# Editing a minibinder against a mycobacterial peroxiredoxin

A leucine projects from a surface helix of our target, a thioredoxin-dependent peroxiredoxin from Mycobacteriales. We follow variants of an 80-residue minibinder modelled against this helix and a neighbouring loop. All structures and binding outcomes here are computed, not measured.

Target sequence: MRTGDIAPDFELPDHLGNVRSLSKLLVDGPVVLFFYPAATSPVCTAEACHFRDLGSAFESFGAQRVGISTDTTGKQSHFALQRSFDYPMLADTDGTVAEQFGVRRGGPLARLRRRKDIGRSRSHSARLGMLRQLLSVKRTTFVIDTNQVVRLVVRSERSHVHADKSLDYLRYLS

Starting binder: MSKLDKQILEVIPIRIYYFKEFQKASPKKKRYILRAAKQIYKNLAEHARESKNPKIKRIAKKWLKKFKKDLAYMKRKVAQ

This is the structural model for those sequences.
């Protein structure tokens, strides 16, 4: 997924049970869609808190913050409640939307091989670790305009880069 | 059962967790939890109207009654 591409539409529940689609969100303004690997991890917490703390800045540009991960609706809800996040956090539990945006780690064949290895593992702990790797996503943020066009792609493992570069881009446009 | 119906059922158990966290929350956190709880109630009510599965509608209506009492309690505590 690159700048200039048409973002795929999707329909996913947020952490409060509200079903969100990209096309409907875009009626209200541009969307900053940030993918994170795992809710409640330290880096994901820092990233989501930074997006929360910059809420007024995003709102001044009419931009909507939307978090997304492969965590369940329940885990997203606990995450948001613990840190008082005030934006939608979407549950892409099978990783389908992450695949559509090209942010899944590894290729389909590599993931198929890992699934077979999980079936052979005798350790419950090792099986859980392998399952987490199958759903692993690259930390990536997309700024999507109201015409559903990707205008910026941010790829970084650093927690604050995603919100900061998204705001820099939005300021450049204004 | 639709994907939406399954997702509705996943959120209902979080009611107990939200109510528990409300009890120990600071006034600012209480206001956050109340806003979130109102959104969950609104979404469940909408889904109860829109679902074509009679079992899901019945389950949702049962939980809406219980959640309405929780919201009334939370509103009173936030007003204090």
């Amino acid at each position: 997924m690159r700048t200039g591409d048409i973002a795929p539409d999707f329909e996913l529940p947020d952490h409060l049970g509200n079903v969100r689609s990209l096309s409907k969100l875009l009626v209200d303004g541009p969307v900053v869609l940030f993918f994170y690997p795992a809710a409640t991890s330290p880096v994901c917490t820092a990233e989501a808190c930074h997006f929360r703390d910059l809420g007024s800045a995003f709102e001044s540009f009419g931009a909507q913050r939307v978090g997304i991960s492969t965590d369940t609706t329940g885990k997203q809800s606990h995450f948001a409640l613990q840190r008082s996040f005030d934006y939608p956090m979407l549950a892409d539990t099978d990783g389908t939307v992450a695949e559509q945006f090209g942010v899944r780690r590894g290729g389909p064949l590599a993931r198929l091989r890992r699934r077979k290895d999980i079936g052979r593992s005798r350790s419950h702990s090792a099986r859980l670790g392998m399952l987490r790797q199958l759903l692993s996503v690259k930390r990536t943020t997309f700024v999507i305009d109201t015409n559903q066009v990707v205008r910026l792609v941010v790829r970084s493992e650093r927690s604050h880069v995603h919100a900061d570069k998204s705001l820099d881009y939005l300021r450049y446009l204004s | 059962m639709s994907k939406l119906d399954k997702q509705i059922l996943e959120v209902i158990p979080i009611r107990i967790y939200y109510f528990k966290e409300f009890q120990k929350a600071s006034p600012k956190k209480k206001r956050y939890i109340l806003r979130a709880a109102k959104q969950i109630y609104k979404n469940l009510a909408e889904h109860a109207r829109e679902s074509k599965n009679p079992k899901i509608k019945r389950i949702a209506k049962k939980w809406l009654k219980k959640f309405k009492k929780d919201l009334a309690y939370m509103k009173r505590k936030v007003a204090q």

That leucine is target L81, and binder Y17, Y18, E21, Y32 and I33 initially surround it. On the loop, target L16 meets binder Y18, A36, Q39 and I40. These binder residues all lie in helices 1 and 2. Each round edits the current lead, the best design so far, and is judged against it.

## Round 1: Y17F and A36G

In the prediction, Y17F and A36G together render the binder less sticky toward the target. On helix 1, F17 lacks the tyrosine hydroxyl but still rests against target H78 and L81. On helix 2, G36 nearly loses alanine's contact with target L16. Glycine removes a methyl group and tends to loosen helices, making it a plausible cause, though the edits are not separated. The starting design remains the current lead.

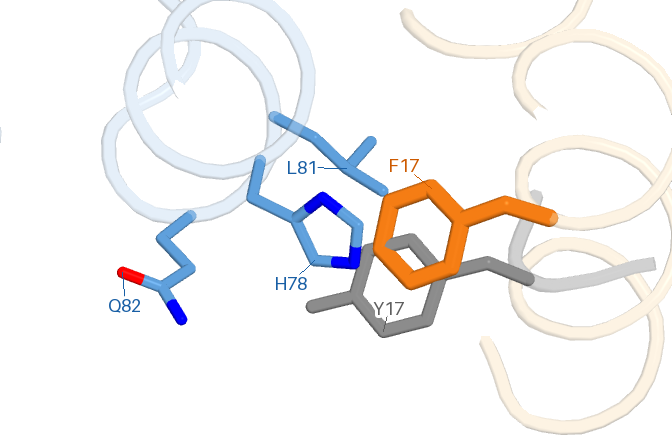
Y17F beside target H78, L81 and Q82, with the old side chain gray, the new one orange and target residues blue. Dashes in these pictures mark polar contacts in a single prediction; the discussion ignores those that don't recur across predictions.

## Round 2: V11L

After V11L, the predicted affinity is much higher. Valine on helix 1 lay against target G17, whereas leucine reaches L16 and T73. Nearby, binder K3 gains a salt bridge to target D94, binder L4 meets target P13, and binder Q7 gains a backbone hydrogen bond with target T73. Binder Y18 and A36 give up contact with target L16.

Leucine branches farther from the backbone than valine and suits a helix better, which may help helix 1 settle. V11L is carried forward.

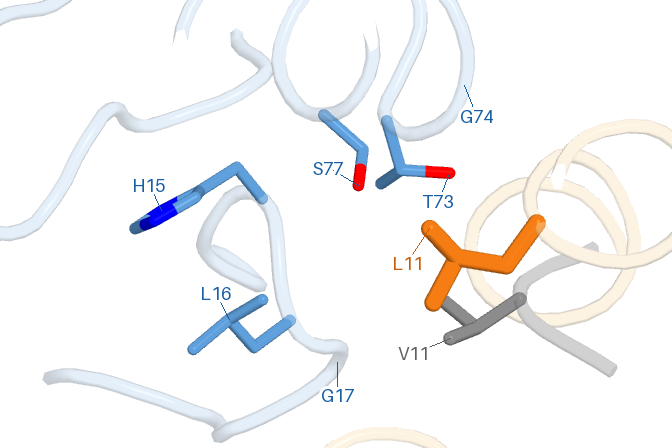
V11L among target H15, L16, G17, T73, G74 and S77.

## Round 3: L11I

Against the current lead, the computed binding outcome for L11I is a large loss. Isoleucine falls back onto target G17. The K3 salt bridge and binder L4's contacts disappear, although binder Y18 gains contacts with target L16 and S77. Isoleucine matches leucine in size but branches at the beta carbon like valine, so shape probably matters here. We keep L11.

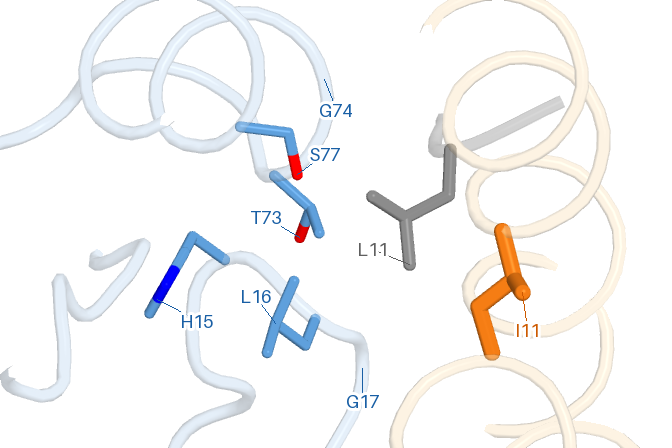
L11I with target H15, L16, G17, T73, G74 and S77.

## Round 4: Y18H and Y32V

The variant with Y18H and Y32V looks, as modelled, like a worse binder than the current lead. Binder H18 still touches target L81 but loses tyrosine's hydrogen bond to S77. On helix 2, Y32 lay against target L81, S84 and F85 and hydrogen-bonded to the backbone of A80 and F85. Valine, short and without a hydroxyl, makes no lasting contact. Either loss could contribute, and both tyrosines stay.

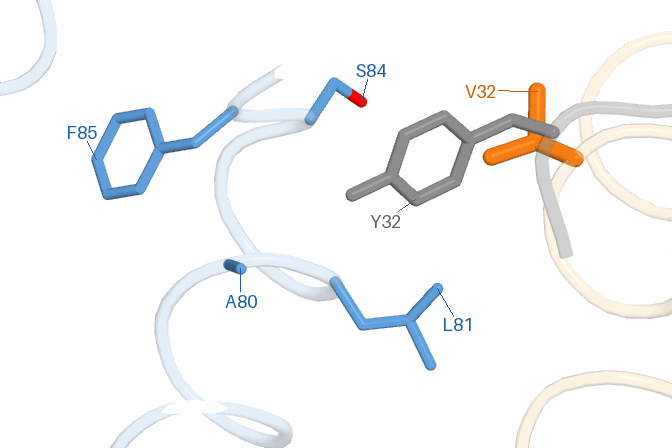
Y32V near target A80, L81, S84 and F85.

## Round 5: I8R

I8R is expected to leave the binder holding the target less tightly. Isoleucine on helix 1 covers target G17, which arginine only grazes. Glycine exposes a flat stretch of backbone that may suit a compact nonpolar partner better than a flexible, charged one. New hydrogen bonds from binder E10 and Q39 apparently do not compensate, and I8 stays.

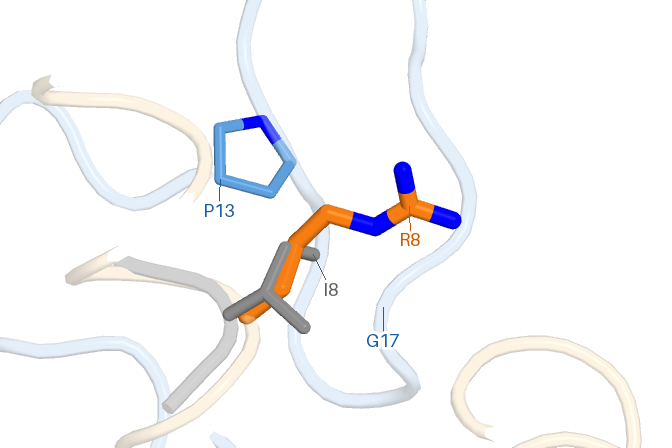
I8R beside target P13 and G17.

## Round 6: I40E

The binder with I40E is a weaker predicted hit than the current lead. Isoleucine on helix 2 sits against target L16, while glutamate hardly engages it. A charged carboxylate is probably a poor neighbour for that leucine, even with binder E10 gaining hydrogen bonds to target T73. The edit is dropped.

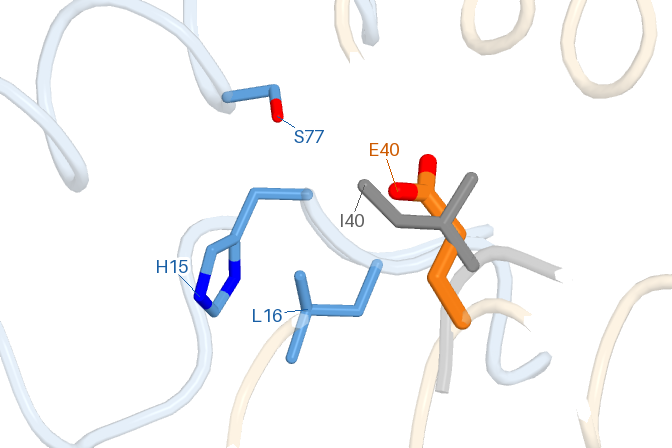
I40E near target H15, L16 and S77.

## Round 7: E10L

In the model, E10L renders the binder about as sticky as before. Either side chain on helix 1 touches target T72, suggesting that this contact needs no charge. Binder Q7 meanwhile trades hydrogen bonds with target A91 and T93 for one with T73. The current lead keeps E10.

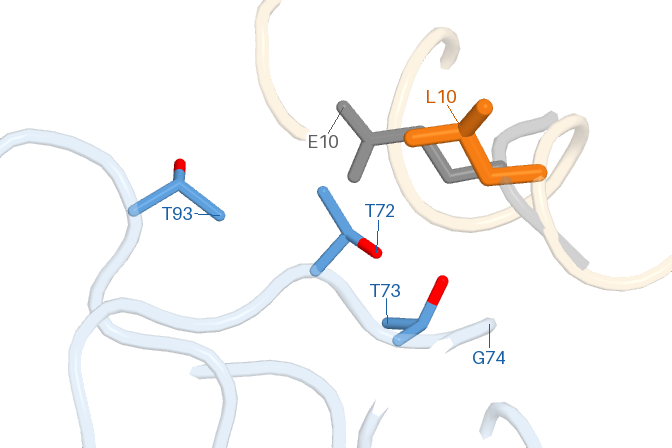
E10L alongside target T72, T73, G74 and T93.

## Round 8: I14H and K29N

After I14H and K29N, the computed affinity is much lower. On helix 1, histidine meets target G74 in place of isoleucine's partners, S77 and H78. On helix 2, asparagine retains the hydrogen bond to target S84 but loses the longer lysine's bonds to the backbone of L81 and Q82. Binder positions 21 and 29 also stop pressing on target L81. Lost nonpolar contact and shorter reach may both matter, and neither edit is kept.

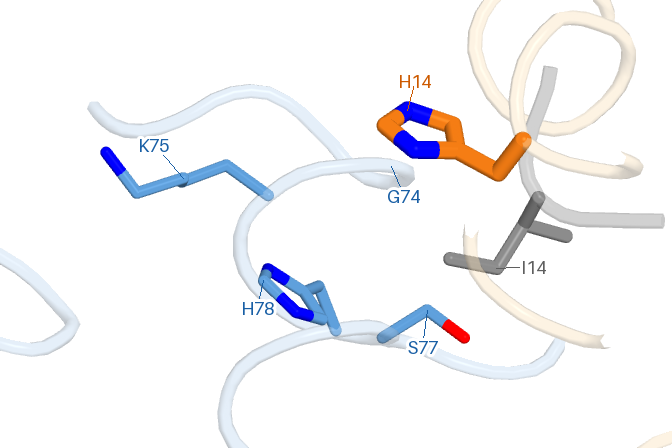
I14H facing target G74, K75, S77 and H78.

## Round 9: E10H and L11T

Relative to the current lead, the predicted outcome for E10H with L11T is a large loss. Histidine loses contact with target T72, and threonine only brushes L16 and G17. Binder K3 and L4 let go, as in round 3. Threonine is polar and beta-branched, so it is a reasonable suspect, but E10H may share the cost. Both are discarded.

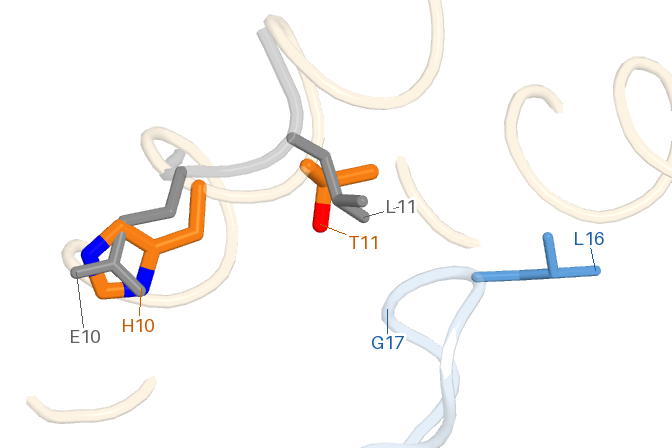
L11T and E10H with target L16 and G17, the old binder superimposed on the new pose.

## Round 10: V78I

The modelled V78I variant looks neither better nor worse than the current lead. This position lies on helix 3, and neither side chain makes sustained contact with the target, so the extra carbon presumably has little to act on. V78 stays.

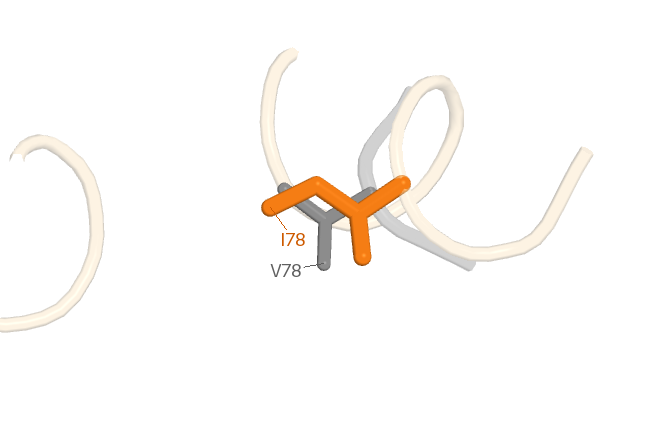
V78I, with no target residue near enough to draw.

## Round 11: R15F and K61N

R15F and K61N are predicted to leave the binder gripping the target more tightly. Neither position 15 on helix 1 nor position 61 on helix 3 has a stable target contact, before or after. Elsewhere, binder L11 now lies on target G17, and binder I14 gains target T73 and G74.

The K3 salt bridge and binder L4's contacts vanish, so they appear dispensable. The contacts do not clearly explain the gain, which may be indirect and cannot be assigned to either edit. Both join V11L in the current lead.

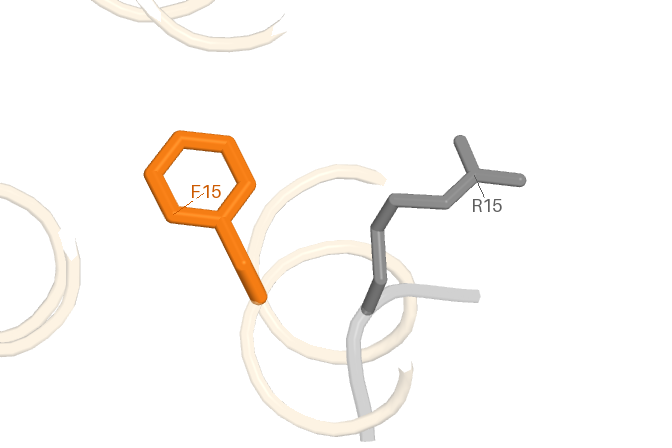
R15F, with no target residue within drawing range.

## Round 12: I40Y

The binder with I40Y is a far weaker predicted hit than the current lead. Tyrosine still meets target L16, adds contact with H15, and hydrogen-bonds to S77 and the H15 backbone. However, binder Y18 and A36 lose their hold on target L16, perhaps crowded out by the ring. Extra hydrogen bonds need not improve an interface. We retain I40.

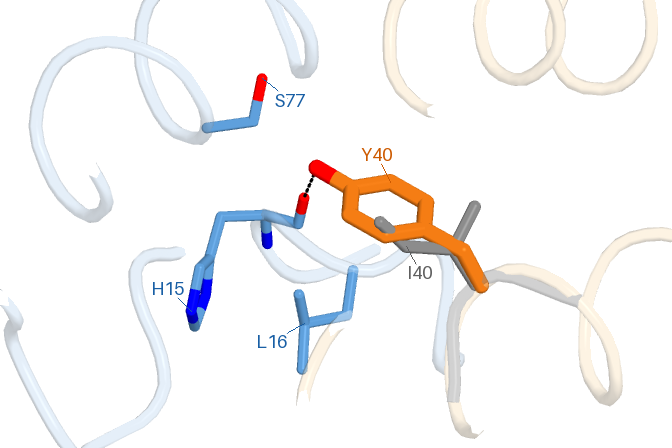
I40Y beside target H15, L16 and S77.

## Round 13: I40V

As computed, I40V renders the binder no more or less sticky. Valine preserves the contact with target L16. Taken with glutamate and tyrosine, this suggests that position 40 needs a modest nonpolar side chain, with some latitude in size. The current lead is unchanged.

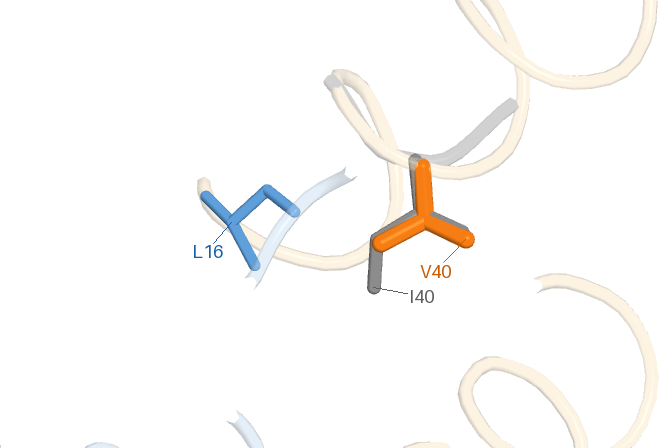
I40V next to target L16.

## Round 14: I14V

After I14V, the expected affinity is about the same. The shorter valine keeps target S77 but gives up T73 and G74. Binder Q7 gains a hydrogen bond to target T73, and binder K29 and Y32 settle against target L81, possibly offsetting the loss. I14 stays.

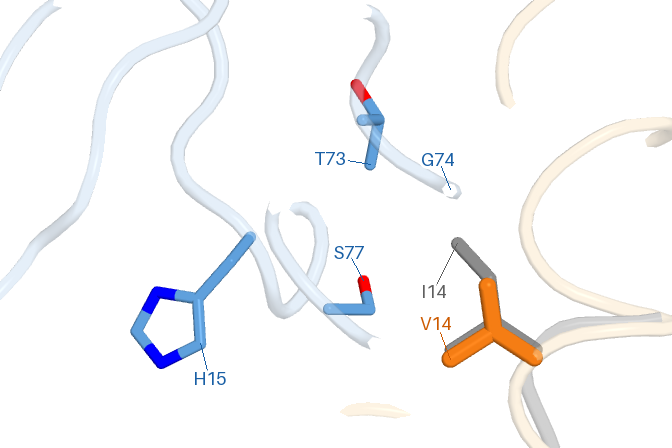
I14V near target H15, T73, G74 and S77.

## Round 15: Q7M

Compared with the current lead, the modelled outcome for Q7M is a wash. Glutamine on helix 1 only skims target P13 and V19, while methionine rests on P13. Binder Q39 and N43 lose their hydrogen bonds to target N18, so the changes may cancel. Q7 is retained.

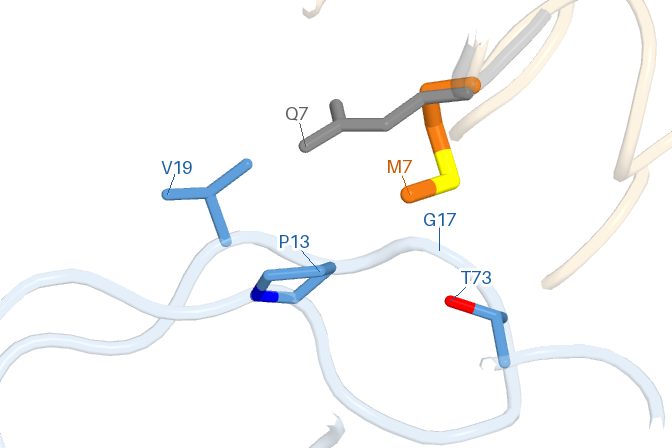
Q7M with target P13, G17, V19 and T73.

## Round 16: L11Q

In the prediction, the L11Q variant looks like a worse binder than the current lead. Leucine's contact with target G17 gives way to a glancing approach to L16 and G17. Glutamine has no beta branch, so this position probably needs nonpolar character as well as a suitable shape. L11 stays.

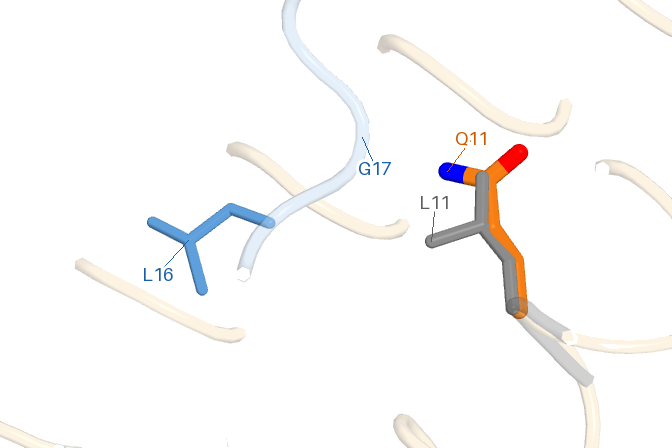
L11Q beside target L16 and G17.

## Round 17: L11R and K29R

L11R and K29R are expected to leave the binder attached much less tightly. Binder R11 still meets target G17, and R29 keeps the hydrogen bonds to target S84 and the L81 backbone while also leaning on L81. Binder N43 loses contact with target G17, but the contacts hardly explain so large a drop. Charge at position 11 may be costly, though that edit is not isolated. Neither is kept.

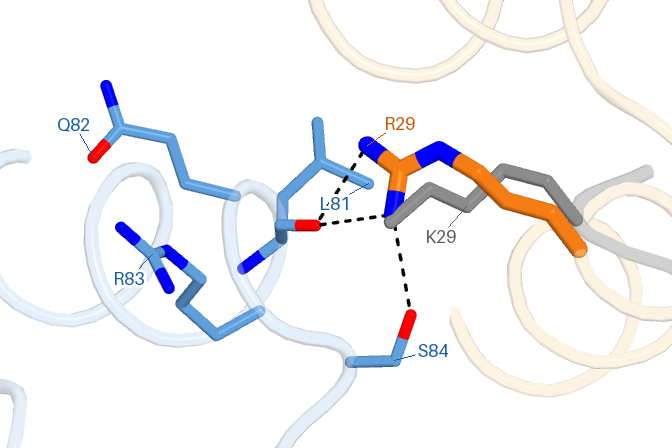
K29R near target L81, Q82, R83 and S84.

## The resulting design

The best design comes from round 11 and carries V11L, R15F and K61N. It is predicted to bind far better than the start, and its interface is modelled with confidence.

Final binder: MSKLDKQILELIPIFIYYFKEFQKASPKKKRYILRAAKQIYKNLAEHARESKNPKIKRIANKWLKKFKKDLAYMKRKVAQ

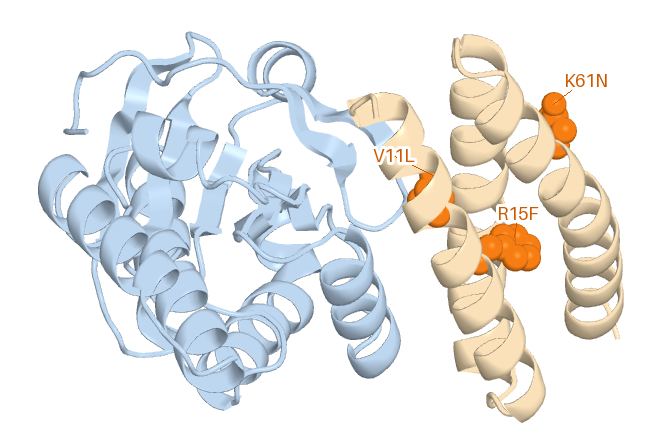
The final complex, with the target pale blue, the binder pale orange and side chains that differ from the start as orange spheres.

## What this target wants

Around the target's L16 and G17 loop, the predictions favor nonpolar side chains of fitting shape: leucine at binder position 11, isoleucine at 8, and isoleucine or valine at 40. Along the target helix, they accept isoleucine or valine at binder position 14. Around target L81, binder Y17, Y18, E21 and I33 supply the packing, while K29 and Y32 hydrogen-bond to the backbone at the helix end. Support for keeping Y17, Y18, K29, Y32 and A36, and for adding F15 and N61, comes only from paired edits.

Binder positions 7, 10 and 78 tolerate the substitutions tried. The predictions favor avoiding beta-branched or polar side chains at 11, arginine at 8, and a negative charge or bulky ring at 40.